# Mutating an antibody Fv against a metal-sensitive transcriptional regulator

The target is a metal-sensitive transcriptional regulator from the Terrabacteria group.

Target (residues written without a prefix): MHTETSSNIDESVATSSCHHSDSYAADKAKLLSRLARVEGQIRGIARMVEDDRYCVDILTQISAVNSSMQKIGLLLLEDHIRGCVVGAEGDDLDAKLDELNAAIARFTKSIG

Starting Fv (heavy chain H:, light chain L:, each numbered sequentially): VH: EVQLLESGGGLVQPGGSLRLSCAASGFTLDDYDLNWVRQAPGKGLEWVSSIIVIGGPIYYADSVKGRFTISRDNSKNTLYLQMNSLRAEDTAVYYCAGDSFSDTRDVWGQGTTVTVSS VL: DIQMTQSPSSLSASVGDRVTITCRSSQRISFALNWYQQKPGKAPKLLIFVAKYRQSGVPSRFRGSGSETDFTLTISGLQPEDSATYYCQQGYIYPLTFGGGTKVEIK

A model of the two together, with the target as the first chain:
């Protein structure tokens, strides 16, 4: 079952210059493996909270999840650069670099 | 070329201690989630402990919690398992295994045998 | 803890046969399932990760499928070197757990 969660969410998230499948296809299995690990870690944190575990231990696990998500994001950015930016030419290269810079700016804010 | 090699197994009496080592060659452990998995004679695989590369969380199976301590020393490129208060049911072949965070590489050692017997 | 129920516990088949091994988890584990092959006296070898992706160097006759709670390893065109014990393992939540194993023998 797959449903749209907001207007015009498209599985092939269209940008003007690079399509979703071209930028990280070679590493999809790796990304999915790491995301599955994070999903399980979050479930574990919830269990620790339910069990009234020591706050510092819970915070350590939250920090590990945050670090994992950051590294997953960096892997995804690396794949995008290799899959979309390398080989672009002329005005298309400039557009792809602008898009990349905007994505990096958004991502570095989330790292905090 | 890429190898994990366990050592430190042997015969020990109940209540005794052993320290297992797992040395990596051909790669560095600092990008790997590291695990100990054991297999009792004639039995299946049992996960024992993990140390996670990102953030360093450590996990133990309930059957060993409080008795076993996992650690790594990146300067020696080695994973350790300190086993205290050993019981007969800890008798097994102990494997170390590494799972790379950055790629899909999965590495296992050949195992080291621990026998706990009076 | 998540129990992994693997069946059958053993099977005997001929070279060229298609064999199927199933693994059921007691709770939802999304796609976080690995399949390992172990030959006598050897360490386990990862065959399939994330339910369906083959590890590098694993022949295409090995296929994984399933999600959530029901998973399958299929060997199409069984070869003599496939005689081994196969284990599923969930990597979703600690403690990590293995199935009980399926011993595959060649007739």

All structures and effects on binding are computed predictions, not measurements.

## H:I52Y+L:Y92T

H:I52Y+L:Y92T reduces predicted binding relative to the starting design, our first reference. There, H:I52 has no stable contact, while L:Y92 lies against E39, G40 and R43 and hydrogen-bonds to both charged residues. Threonine is probably too short to cover that patch, but the variant cannot be placed reliably, and either mutation could be responsible.

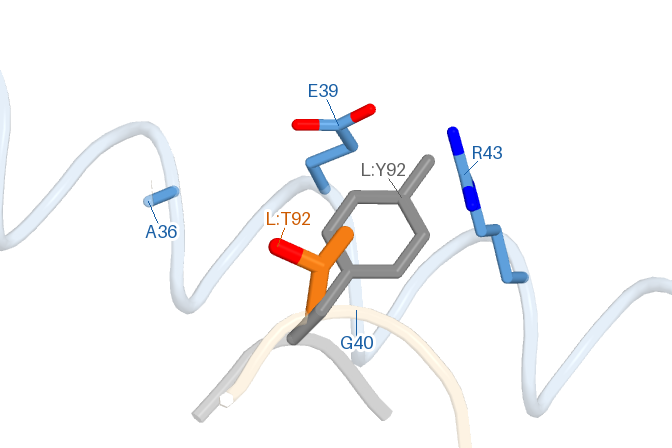
L:Y92T near E39, G40 and R43, with the old side chain gray, the new one orange and target residues blue. The close-ups each come from a single predicted structure, whose polar contacts are dashed; the discussion ignores those that don't recur across predictions.

## H:S102E+L:Y53L

H:S102E+L:Y53L is expected to be a much weaker binder. In the reference, H:S102 shares a backbone hydrogen bond with K30, and L:Y53 rests on A29 and L32. Leucine may fit this helix surface less well than a flat ring, although the new arrangement is too uncertain to tell.

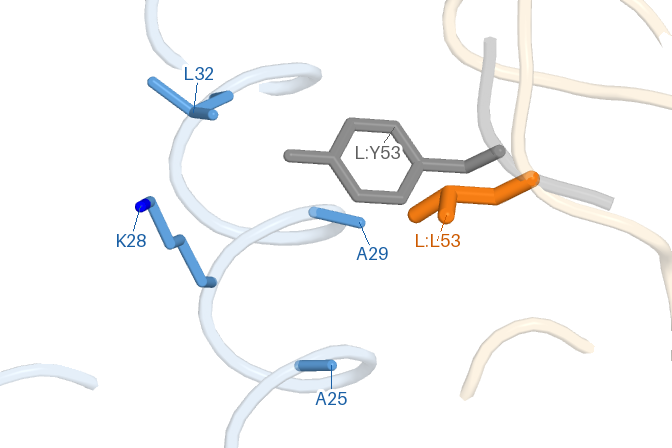
L:Y53L beside K28, A29 and L32.

## H:D33E+H:I52M+L:Y53L+L:Y92V

With H:D33E+H:I52M+L:Y53L+L:Y92V, the modelled interaction gets far weaker. The variant lengthens the acid that pairs with R37 and removes the rings covering A29 and G40. Lost aromatic packing is a plausible cause, but no trustworthy binding geometry emerges to confirm it.

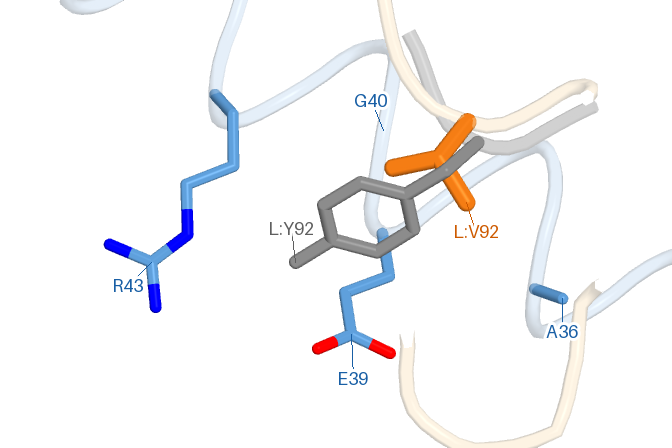
L:Y92V, laid onto the reference pose, beside E39, G40 and R43.

## H:S100K+H:F101V+L:V50A+L:Y92N

H:S100K+H:F101V+L:V50A+L:Y92N is predicted to destabilize the complex severely. Its orientation is uncertain, so we must reason from the old contacts. H:F101 lies against R34, K71 and L75, L:V50 against S33, and L:Y92 over G40, and all of them shrink. Lysine also brings a potentially repulsive charge where H:S100 shares a backbone hydrogen bond with R34.

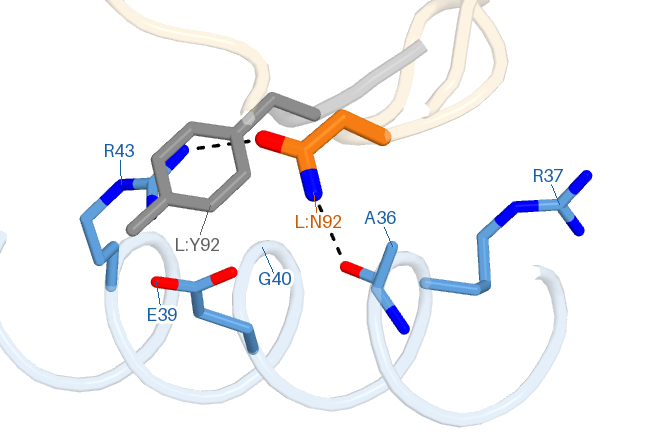
L:Y92N near E39, G40 and R43.

## H:Y59N+L:F49V

Predicted binding is essentially unchanged by H:Y59N+L:F49V, so the reference stays. H:N59 gives up the tyrosine's hydrogen bond and packing with Q61, and L:V49 only grazes A29. Either those contacts matter little, or gains elsewhere, including a salt bridge from H:D33 to R34, offset them.

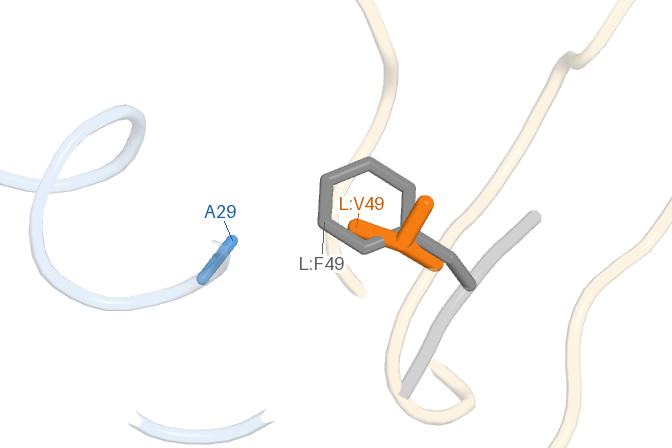
L:F49V next to A29.

## H:D31M+H:Y59H+L:F31L+L:F49W

H:D31M+H:Y59H+L:F31L+L:F49W sharply reduces predicted binding. Methionine cannot keep the salt bridge from H:D31 to K71, and leucine replaces a ring that sits on L32 and A36. Tryptophan might also crowd A29. Without a dependable model of this complex, these remain candidate explanations.

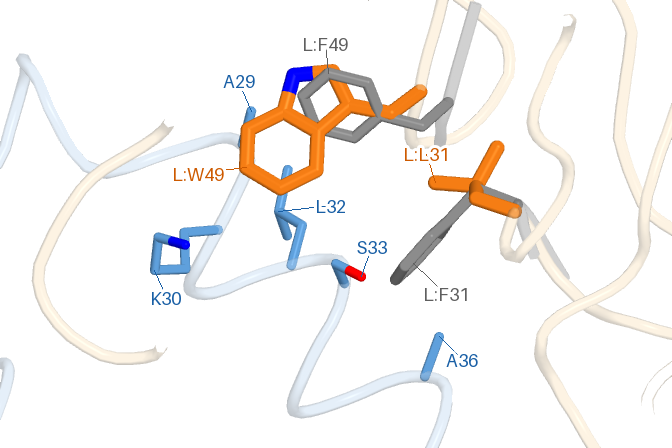
L:F49W and L:F31L along A29, L32, S33 and A36.

## H:D30E+H:I54V

H:D30E+H:I54V is expected to bind about as well as the reference and is not kept. Neither acid at H:30 engages the target steadily. H:V54 touches S67, S68 and K71 as isoleucine does, suggesting that the extra carbon is dispensable.

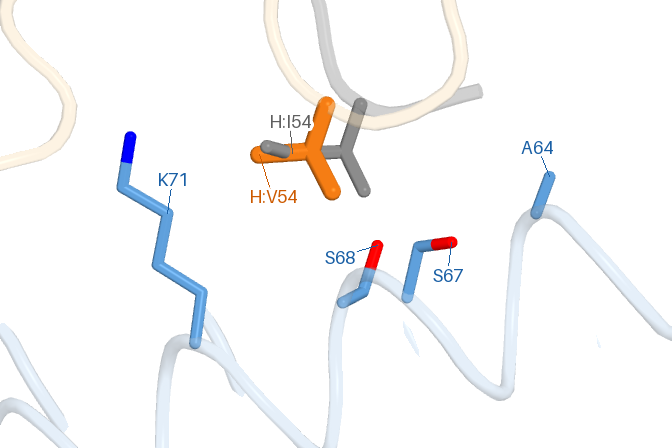
H:I54V facing S67, S68 and K71.

## H:Y59W+H:D103Q

The modelled interaction gets weaker with H:Y59W+H:D103Q. In the reference, H:Y59 hydrogen-bonds to Q61 and H:D103 only brushes K30 and R34, while the variant's contacts are unresolved. Since asparagine is tolerated at H:59, tryptophan's bulk or the new glutamine seems a likelier cause than losing tyrosine.

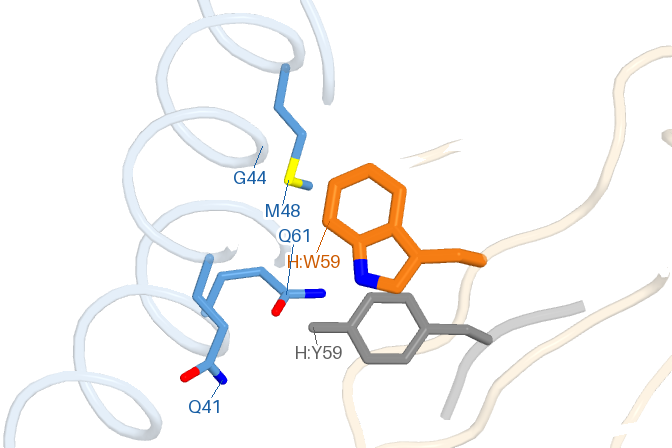
H:Y59W near Q41, M48 and Q61.

## H:I52E+H:D103T

H:I52E+H:D103T improves predicted binding and becomes the reference. Where isoleucine has no lasting partner, H:E52 forms a salt bridge with R37 and a hydrogen bond with Q41. H:T103 gains a backbone hydrogen bond with K30.

Their neighbors rearrange too: H:D99 trades R37 for K30, H:D33 picks up R34, and H:F101 and H:S102 lose backbone hydrogen bonds. The acids appear better distributed across this basic helix, though neither mutation is tested alone.

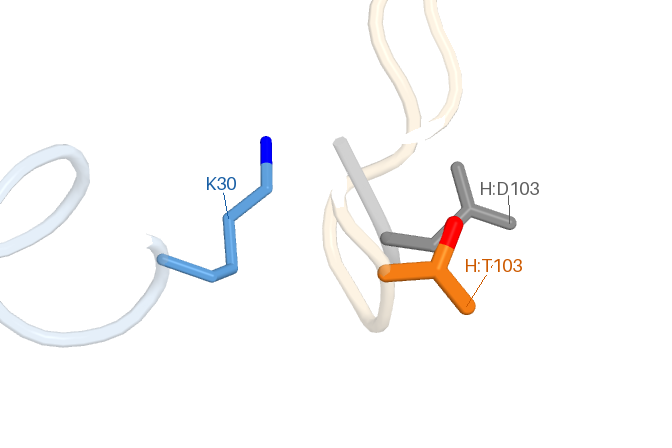
H:D103T beside K30.

## H:I54V+L:F31Y+L:G91A+L:I93M

H:I54V+L:F31Y+L:G91A+L:I93M is predicted to stabilize the complex, and all four mutations carry forward. H:V54 restores packing on S67, S68 and K71, which isoleucine has lost in the current reference. L:Y31 keeps L32 and A36, L:M93 keeps G40 and R43, and L:S30 gains a hydrogen bond to E39. L:A91 loses glycine's backbone hydrogen bond with R37. The benefit may reflect a better overall fit and cannot be assigned to one mutation.

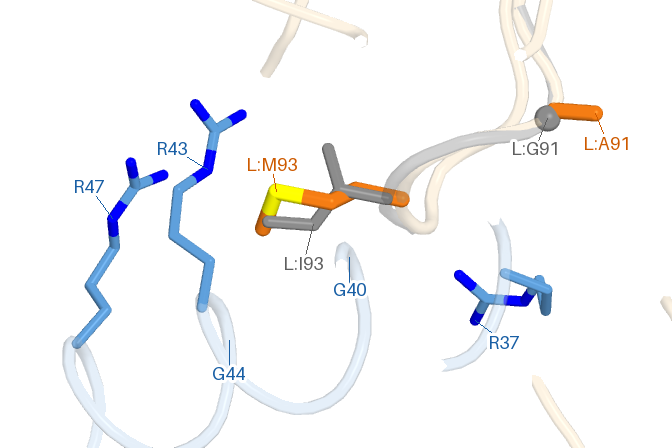
L:I93M and L:G91A near R37, G40 and R43.

## L:R28Q+L:M93E

L:R28Q+L:M93E leaves predicted binding about the same and is not adopted. Glutamine removes a positive charge near R43 but sacrifices a salt bridge to E39, while L:E93 pairs with R43 and R47. Across the interface, H:V54 loses its packing. These changes may cancel, so new salt bridges are no guarantee of progress.

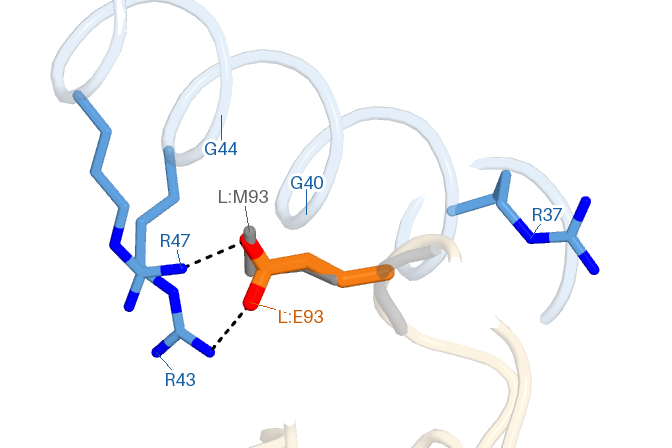
L:M93E near G40, R43 and R47.

## L:F49S+L:Y92F

With L:F49S+L:Y92F, the modelled interaction holds roughly steady, and the reference stays. L:S49 hardly reaches A29. L:F92 loses the hydrogen bond to E39 but still covers E39, G40 and R43. Alongside the threonine, valine and asparagine variants, this suggests that the ring matters more than its hydroxyl, although each of those carries other mutations.

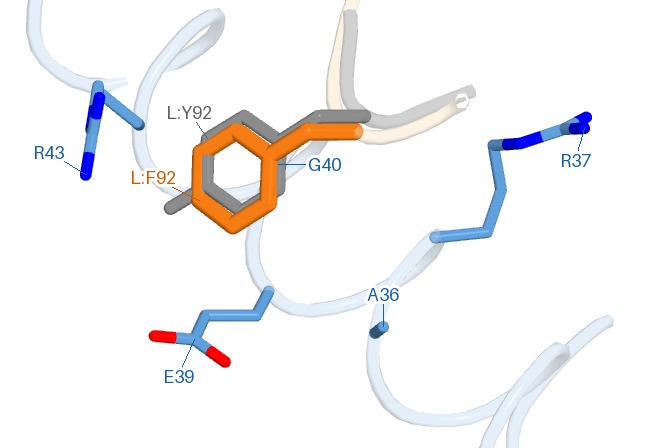
L:Y92F against E39, G40 and R43.

## H:P57L+L:F49L

H:P57L+L:F49L is expected to be a stronger binder and takes over as the reference. H:L57 settles against A64, which proline scarcely reaches, and L:L49 contacts S33 as well as A29. Nearby, H:V54 gains A64 and L:V50 gains A29. Small alanines leave room on a helix surface, and leucine plausibly fills it at one or both sites.

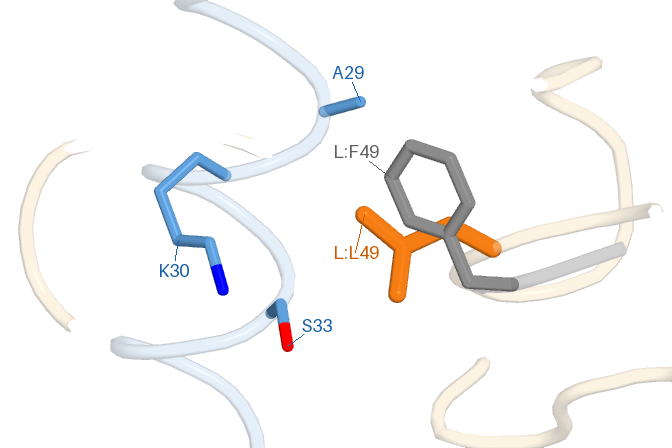
L:F49L beside A29, K30 and S33.

## H:V54P+L:R28F+L:Y31F+L:L49M

H:V54P+L:R28F+L:Y31F+L:L49M makes little difference to predicted binding and is set aside. Proline retains S67, S68 and K71 but not A64, and methionine exchanges S33 for K30. L:F31 keeps its packing without tyrosine's hydrogen bond to the L32 backbone. L:F28 loses a backbone hydrogen bond with R43 but also removes a likely repulsion. Preserving most of the packing seems sufficient here.

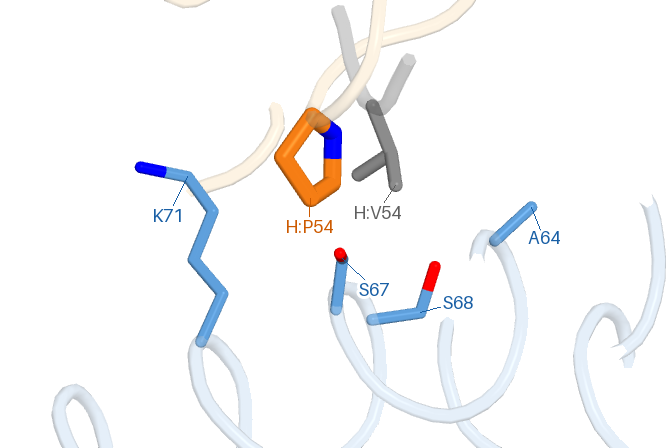
H:V54P facing A64, S67, S68 and K71.

## H:D33G+L:M93F

H:D33G+L:M93F is predicted to destabilize the complex and is dropped. Glycine eliminates the salt bridge to R34. L:F93 touches G44 instead of G40 and R43, and neighboring L:Y92 loses its hydrogen bond to R43. The missing charge, a poorly fitting rigid ring, or both could explain the result.

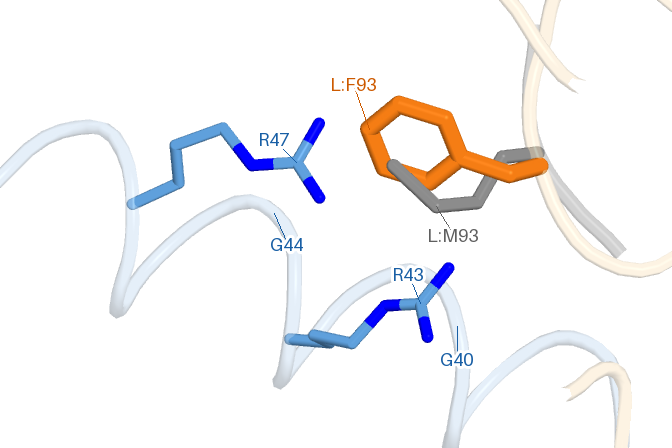
L:M93F near G40, R43 and G44.

## L:L49F+L:Y94F

Predicted binding is effectively unchanged with L:L49F+L:Y94F, so the reference stands. L:F94 lies against R37 as tyrosine does, suggesting little need for the hydroxyl. L:F49 keeps A29 but loses S33. Tolerance of this reversal hints that H:P57L contributes more to the earlier gain, without proving it.

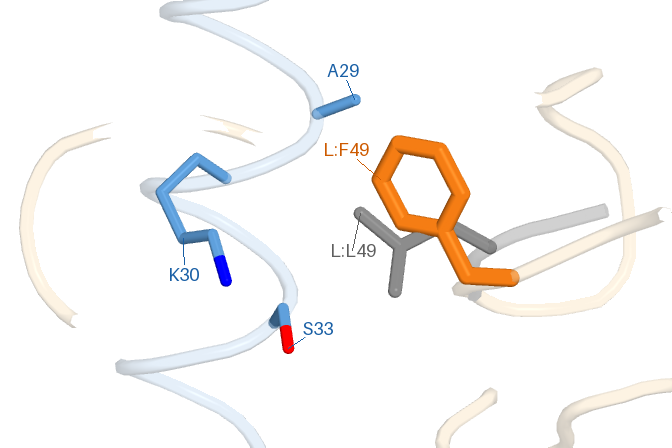
L:L49F beside A29, K30 and S33.

## The final design and what the target wants

The best design carries H:I52E+H:I54V+H:P57L+H:D103T+L:F31Y+L:F49L+L:G91A+L:I93M. Its predicted binding is greatly improved over the start, though the modelled interface is only moderately certain.

Final Fv: VH: EVQLLESGGGLVQPGGSLRLSCAASGFTLDDYDLNWVRQAPGKGLEWVSSIEVVGGLIYYADSVKGRFTISRDNSKNTLYLQMNSLRAEDTAVYYCAGDSFSTTRDVWGQGTTVTVSS VL: DIQMTQSPSSLSASVGDRVTITCRSSQRISYALNWYQQKPGKAPKLLILVAKYRQSGVPSRFRGSGSETDFTLTISGLQPEDSATYYCQQAYMYPLTFGGGTKVEIK

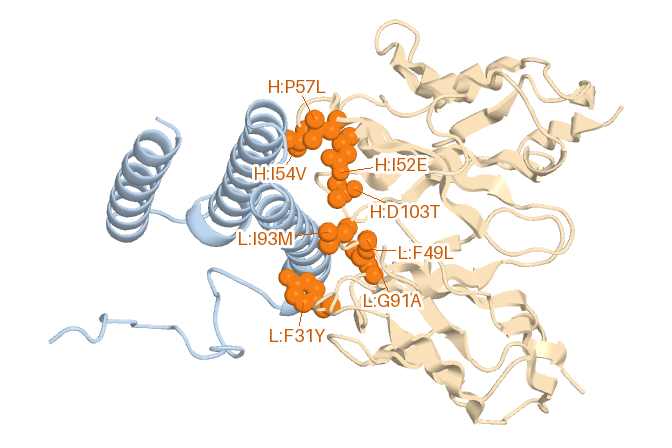
The final complex, with the target pale blue, the binder pale orange and side chains that differ from the start as orange spheres.

The predictions favor heavy-chain acids facing the target's basic residues: H:D31 at K71, H:D33 at R34, H:E52 at R37, and H:D99 at K30 and R34. They also favor aromatic rings at L:31, L:53, L:92 and H:101, with the hydroxyl apparently optional at L:31 and L:92. A compact nonpolar residue at H:54 and leucine at H:57 suit the surface from A64 to K71, while flexible methionine or glutamate fits at L:93. L:28 and L:49 are comparatively permissive.

The changes to avoid, all inferred from combined mutations, are replacing those rings with smaller side chains, removing the acids at H:31 or H:33, and adding positive charge near R34. The predictions likewise disfavor variants with tryptophan at H:59 or L:49, or phenylalanine at L:93.